A leucine on a strand of the target, an ATPase from Actinomycetes, lay against two hydrophobic side chains of the starting nanobody (VHH), one from CDR1 and one from CDR2. It belonged to a largely nonpolar site made of strands, part of a helix and several loops. All structures and binding outcomes described here were computed rather than measured.

Target sequence, possibly a single domain of the protein: MGTVAAIGTRTGVCGLALAGVDVLVAEDPDAVRRAWRTLPATVALVLLTPEAAEALGDAVTAPATDRPLTVVLPS

Starting binder sequence: QWQLVESGGGLVQAGGSLRLSCTASGFDSWTSVMGWYRQTAGNEREWVAFIAPDGHAHYADSVKGRFTISRDNAKNTVYLQMNSLKPEDTAVYYCAAWDLNADRYSWGQGTPVTVSS

This is the structural model for those sequences.
Amino acid sequence: MGTVAAIGTRTGVCGLALAGVDVLVAEDPDAVRRAWRTLPATVALVLLTPEAAEALGDAVTAPATDRPLTVVLPS
Amino acid sequence: QWQLVESGGGLVQAGGSLRLSCTASGFDSWTSVMGWYRQTAGNEREWVAFIAPDGHAHYADSVKGRFTISRDNAKNTVYLQMNSLKPEDTAVYYCAAWDLNADRYSWGQGTPVTVSS
């Protein structure tokens, strides 16, 4: 597991594997929350599909010095 | 098509400062995450800092408070201001970018930084 991960639907994130991003497919909110909890400490950047960002909510995705940077993928 | 060109590396005394620049061509930095990694001889490349398109940044613990990443999207450029440099910061510094619209990433060729004690 590298320093960049992506969480979201298969169609939303599968192409990122070719870009060297560690892809975590999660098709529903509970799967998204499980994927987030399992991220290794080495991950510093998480790319999220819009649905995944909604499932995690602002409390998780808001910038903080002790969490990875999150960025929402365009739809 | 994507090219990332780093500059600003060199030799500096401990406690000093350097500013690294990285200019991208062939993509729109407005929709890209940009960042910096570094690598010492015999070790894996280490993450230093990332900056989102909106300017929010995240830093490795080893550089927090000393390094600042910033971006000028009109110039397709990301900067790394490196203050209070330590010999441990000696490495080759690589610019990286992830174009969120194109599912592409790229690395620069690297710029060496040496911090003398």

Residues are numbered sequentially along each chain, not by an antibody scheme. The leucine was target L45, and its partners were binder V33 and F50. Elsewhere, the binder's CDR2 met the target loop around P63 and P68, while its CDR3 stretched from target L16 and A19 in the helix to target L73 and P74.

## Step 1: W98L

The W98L variant had a higher predicted affinity for the target than the starting design. Tryptophan at this CDR3 position had rested against target V4. Leucine met target L47 instead, and binder Y105 took up a contact with V4. The smaller aliphatic side chain may have fitted the nonpolar strand surface more easily while leaving room for its neighbour. W98L was carried forward.

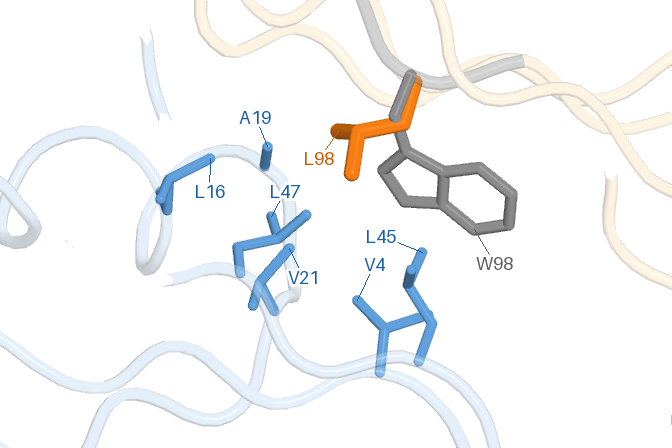
W98L is shown with target V4, L16, A19, V21, L45 and L47, with the old side chain in gray, the new one in orange and target residues in blue. Throughout, dashed lines are the polar contacts of just the one model drawn; the description keeps to bonds found in a majority of the models.

## Step 2: H56I

After H56I, predicted binding deteriorated sharply relative to the best design so far. The CDR2 histidine had lain against target P63, whereas the isoleucine variant could not be placed reliably on the target. Isoleucine branches close to the backbone and its side chain cannot form hydrogen bonds, and either property may have been a poor match here. H56 was retained.

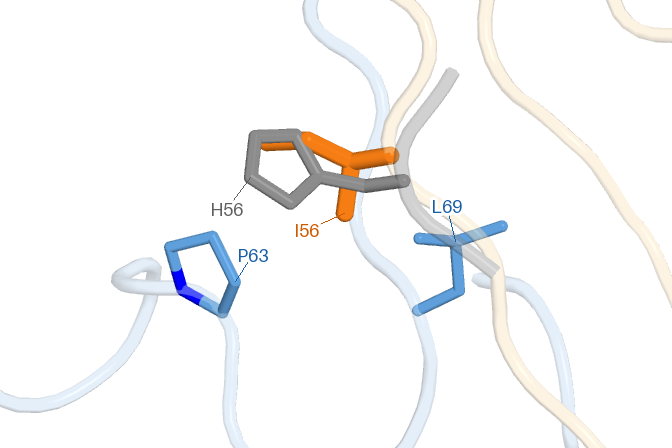
H56I is shown with target P63 and L69.

## Step 3: L100Q

The L100Q variant was expected to bind far less avidly than the best design so far. In CDR3, L100 had bridged target L47 on a strand and P74 in a loop. With glutamine, no dependable model of the complex emerged. A polar amide would probably have given up water between these nonpolar residues without finding a hydrogen-bond partner. L100 was kept.

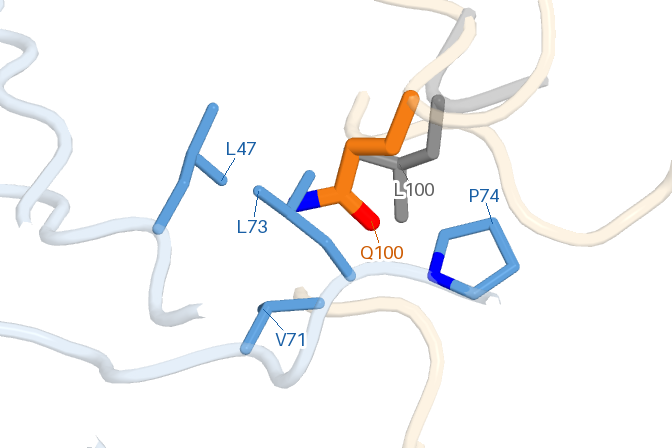
L100Q is overlaid on the earlier design's pose, with target L47, V71, L73 and P74.

## Step 4: L98R

For L98R, the computed verdict was a large loss against the best design so far. Binder L98 had contacted target L47, and its replacement left the binding arrangement uncertain. Burying a long, charged side chain among aliphatic groups is costly, which plausibly accounted for the result. The substitution was discarded.

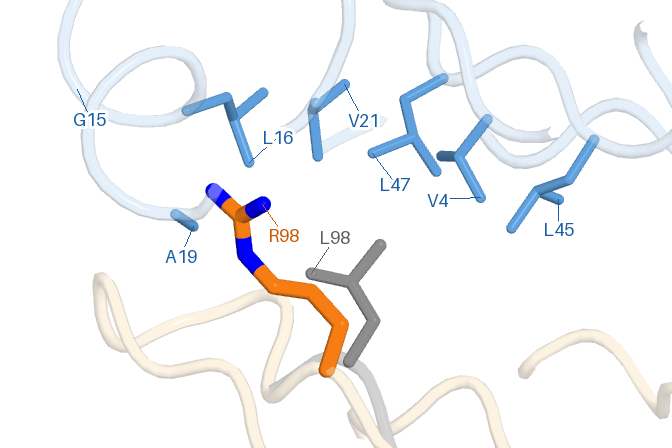
L98R is overlaid on the earlier design's pose, with target V4, G15, L16, A19, V21, L45 and L47.

## Step 5: L98Y

Under L98Y, modelled binding was much worse than for the best design so far. The leucine that met target L47 was again removed, and the variant had no well-defined position on the target. Size alone seemed an unlikely cause, since the larger tryptophan had supported a defined interface. The shape of the ring or burial of its hydroxyl may have contributed. L98 stayed.

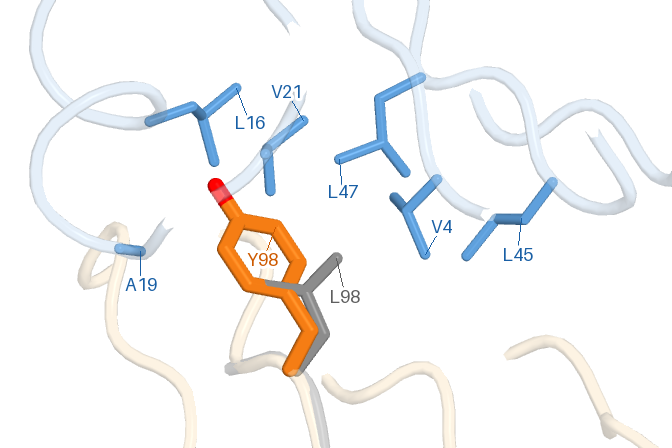
L98Y is overlaid on the earlier design's pose, with target V4, L16, A19, V21, L45 and L47.

## Step 6: V33T

The V33T variant was predicted to show far weaker binding than the best design so far. In CDR1, V33 had sat against the target strand residues L45 and V71, but no contacts could be assigned with confidence to threonine. The two side chains have nearly the same shape, with a hydroxyl in place of one methyl group, so the loss suggested that this spot tolerated polarity poorly. V33 was retained.

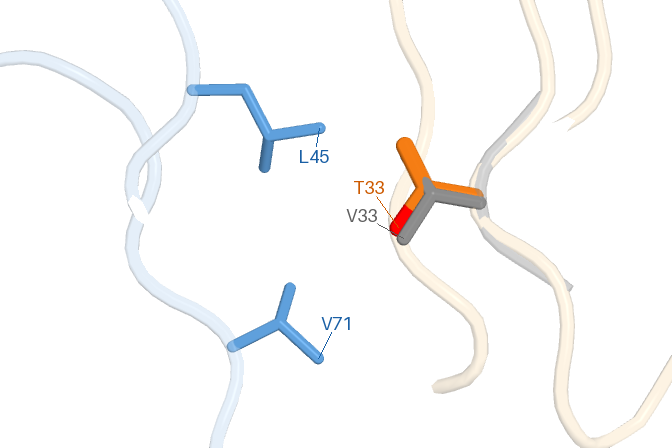
V33T is overlaid on the earlier design's pose, with target L45 and V71.

## Step 7: H58Y

With H58Y, computed affinity was much lower than that of the best design so far. This CDR2 histidine had contacted target A44 and P68 and formed a hydrogen bond to the backbone of target R67. The variant gave no trustworthy complex. Tyrosine carries its polar group farther out on a larger ring and probably could not reproduce that geometry. H58 was kept.

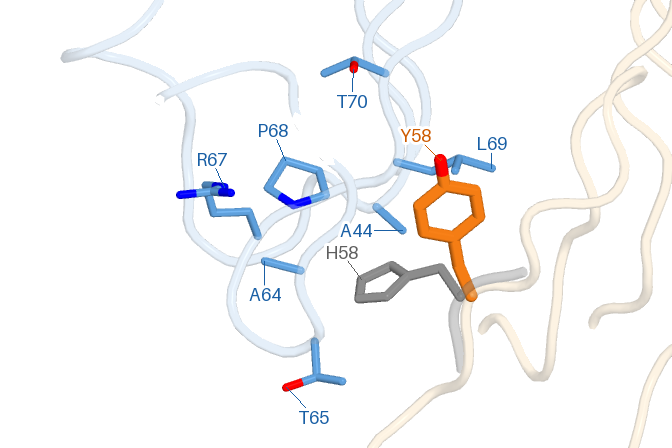
H58Y is overlaid on the earlier design's pose, with target A44, A64, T65, R67, P68, L69 and T70.

## Step 8: V33Y and L98Y

After V33Y and L98Y together, predicted binding fell far below that of the best design so far. Binder V33 had met target L45 and V71, and binder L98 had met target L47. With two tyrosines, the binder's placement was unresolved. Because L98Y alone had already caused a large loss, the effect of V33Y could not be separated. Neither substitution was carried forward.

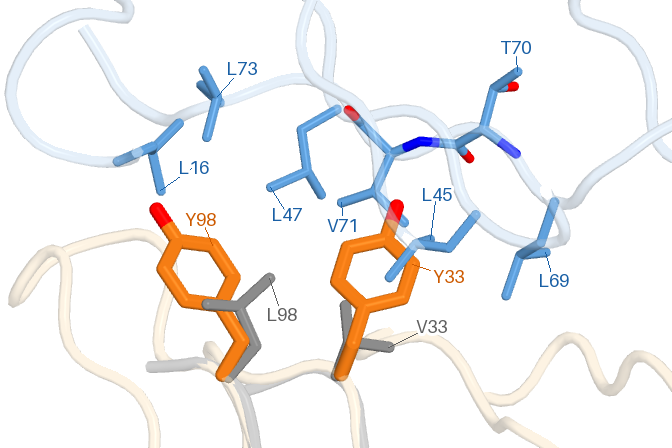
V33Y and L98Y are overlaid on the earlier design's pose, with target L16, L45, L47, L69, T70, V71 and L73.

## Step 9: H56R

The H56R variant was expected to bind more avidly than the best design so far. Arginine preserved the contact with target P63, added one with target L69 and formed a hydrogen bond to the backbone of target T70. Its long aliphatic stem apparently lay along the nonpolar residues while its tip reached the strand backbone. This reading also fitted the other residues tried, as histidine is shorter and isoleucine has no side-chain donor. H56R was carried forward.

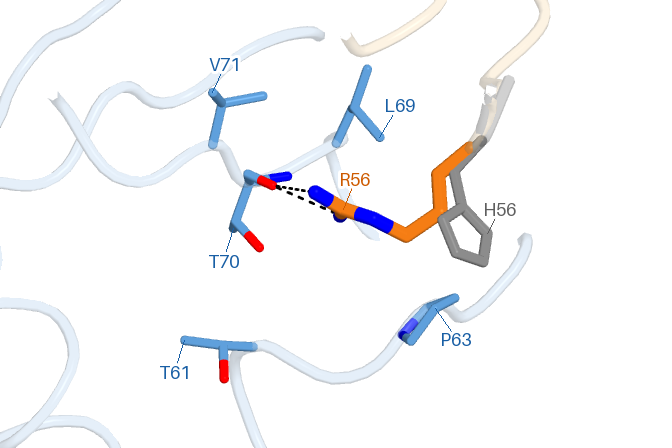
H56R is shown with target T61, P63, L69, T70 and V71.

## Step 10: Y105L

For Y105L, the computed verdict was a gain over the best design so far. The CDR3 tyrosine had rested on target V4, whereas leucine only grazed A19 in the target helix. These contacts did not explain the improvement, although removing a hydroxyl from nonpolar surroundings may have helped. Y105L was carried forward.

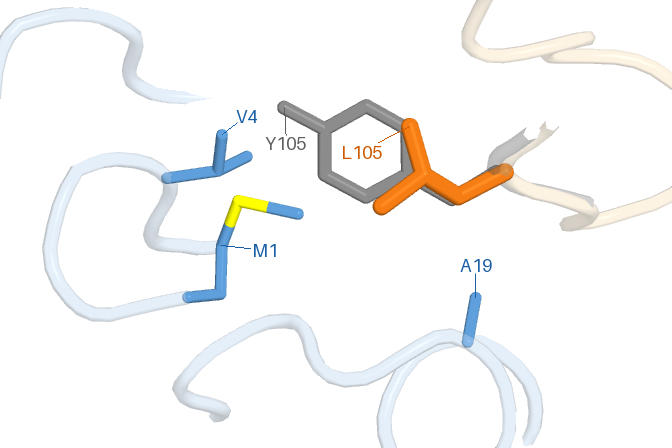
Y105L is shown with target M1, V4 and A19.

## Step 11: A57I

Under A57I, modelled binding was worse than for the best design so far. Both side chains at this CDR2 position made only marginal contact with target L69, and binder L100 gained a contact with target V71, so the contacts offered no reason for the loss. A branched residue between binder R56 and H58 might have strained that segment. A57 was retained.

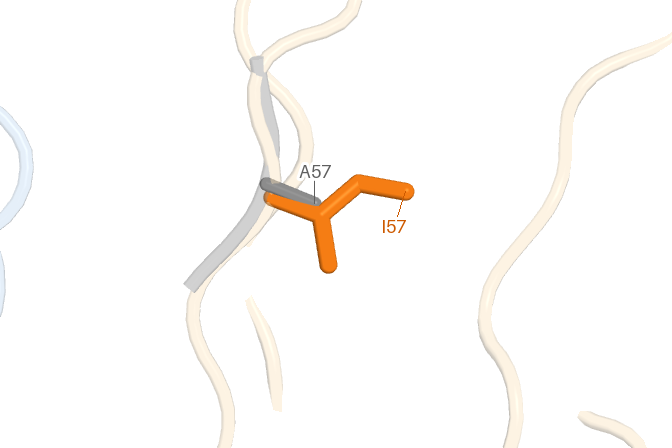
A57I is shown with no target residue close enough to be drawn.

## Step 12: D103L

The D103L variant was predicted to show binding on par with the best design so far. The CDR3 aspartate had met G15 and L16 in the target helix, and leucine kept only L16. Binder L100 exchanged target L47 for V71, and binder R56 lost its contact with target P63. Any benefit of a more hydrophobic side chain may have been offset by these shifts. D103 stayed.

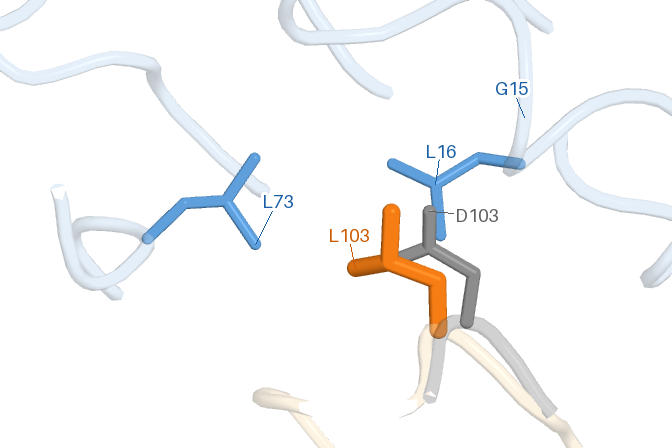
D103L is shown with target G15, L16 and L73.

## Step 13: L105F

With L105F, computed affinity was similar to that of the best design so far. Leucine had only brushed target A19, while phenylalanine lay against target V4, as tyrosine had. Since phenylalanine matched leucine and tyrosine had not, the hydroxyl seemed a likelier drawback than the ring. L105 was kept.

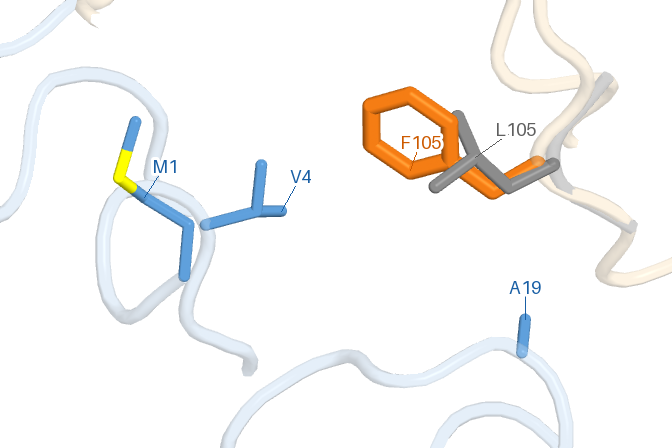
L105F is shown with target M1, V4 and A19.

## Step 14: W30S and N101Y

After W30S and N101Y together, predicted binding improved over the best design so far. Position 30 in CDR1 had no persistent target contact as either tryptophan or serine. In CDR3, N101 had scarcely reached target P74, whereas Y101 settled against it. Binder L98 also shifted from target L47 to V21. Aromatic rings often pair well with proline, which offered one explanation, but neither substitution was tested alone and the gain could be assigned only to the pair. Both were carried forward.

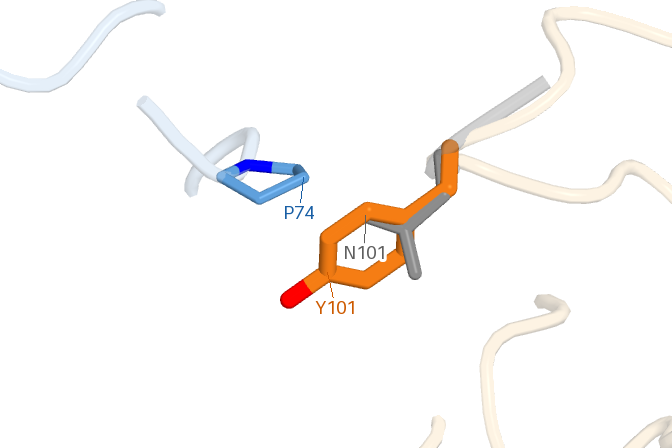
N101Y is shown with target P74.

## Step 15: L98F

The L98F variant was expected to bind less avidly than the best design so far. Leucine had contacted target V21, while phenylalanine reached target L16, A19, V21 and L47. In CDR2, binder A52 gained a contact with target L69 and binder H58 lost one. The broader contact may therefore have reflected crowding that displaced the binder, consistent with leucine also outperforming tryptophan and tyrosine. L98 was retained.

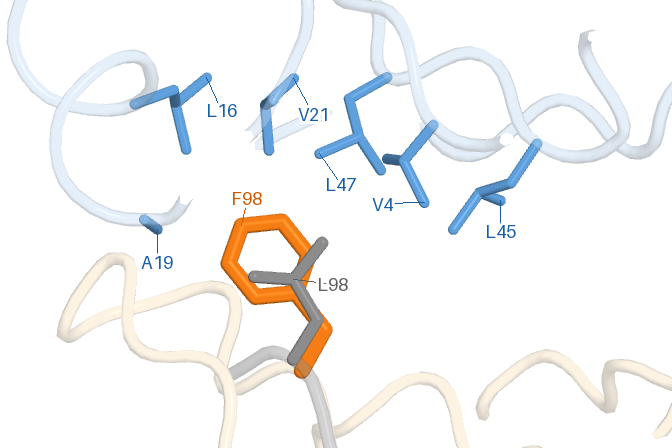
L98F is shown with target V4, L16, A19, V21, L45 and L47.

## Step 16: L105M

For L105M, the computed verdict was neutral against the best design so far. Leucine by then sat against target A19, and methionine did the same, while binder L98 regained its contact with target L47. The position appeared to accept nonpolar side chains of several shapes. The substitution was not carried forward.

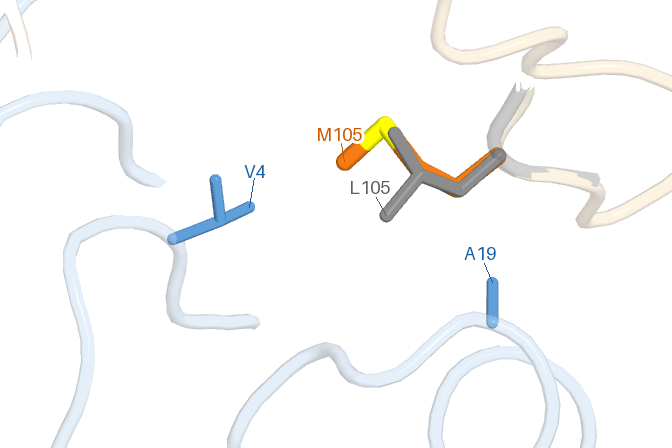
L105M is shown with target V4 and A19.

## The resulting design

The best design overall came from step 14 and carried W30S, H56R, W98L, N101Y and Y105L. Its predicted binding was far better than that of the starting design, and its interface was modelled with confidence.

Final binder sequence: QWQLVESGGGLVQAGGSLRLSCTASGFDSSTSVMGWYRQTAGNEREWVAFIAPDGRAHYADSVKGRFTISRDNAKNTVYLQMNSLKPEDTAVYYCAALDLYADRLSWGQGTPVTVSS

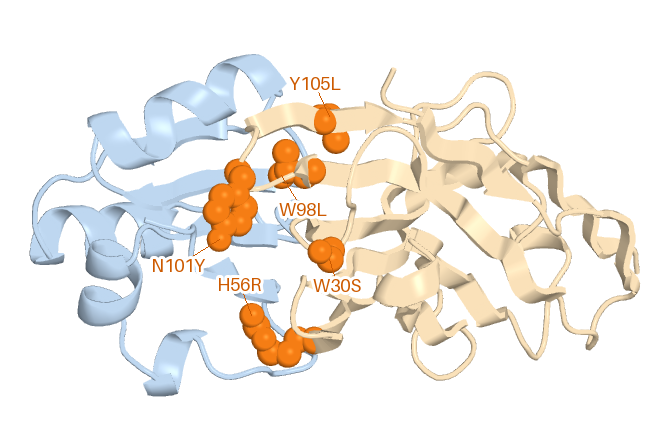
The whole final complex is shown with the target in pale blue, the binder in pale orange and the side chains that differ from the start as orange spheres.

## What the predictions favored

The predictions favored aliphatic binder residues over the target's nonpolar surface: V33 against target L45 and V71, L98 near target V21 and L47, and L100 against target L47, L73 and P74. In CDR2 they favored side chains that combined packing with a hydrogen bond to the target backbone, R56 to target T70 and H58 to target R67. Binder Y37, W47, F50 and K64 also formed part of the interface but were never varied.

Binder positions near the target helix were more permissive. Leucine, phenylalanine and methionine were comparable at 105, as were aspartate and leucine at 103. Binder Y101 against target P74 was favored when introduced together with S30.

The predictions argued against polar or charged side chains at binder positions 33, 98 and 100, aromatic rings at 98, isoleucine at 56 or 57, and tyrosine at 58 or 105. Overall, they favored a nonpolar core of moderately sized side chains, bordered by polar groups with the reach and shape to meet the target's backbone.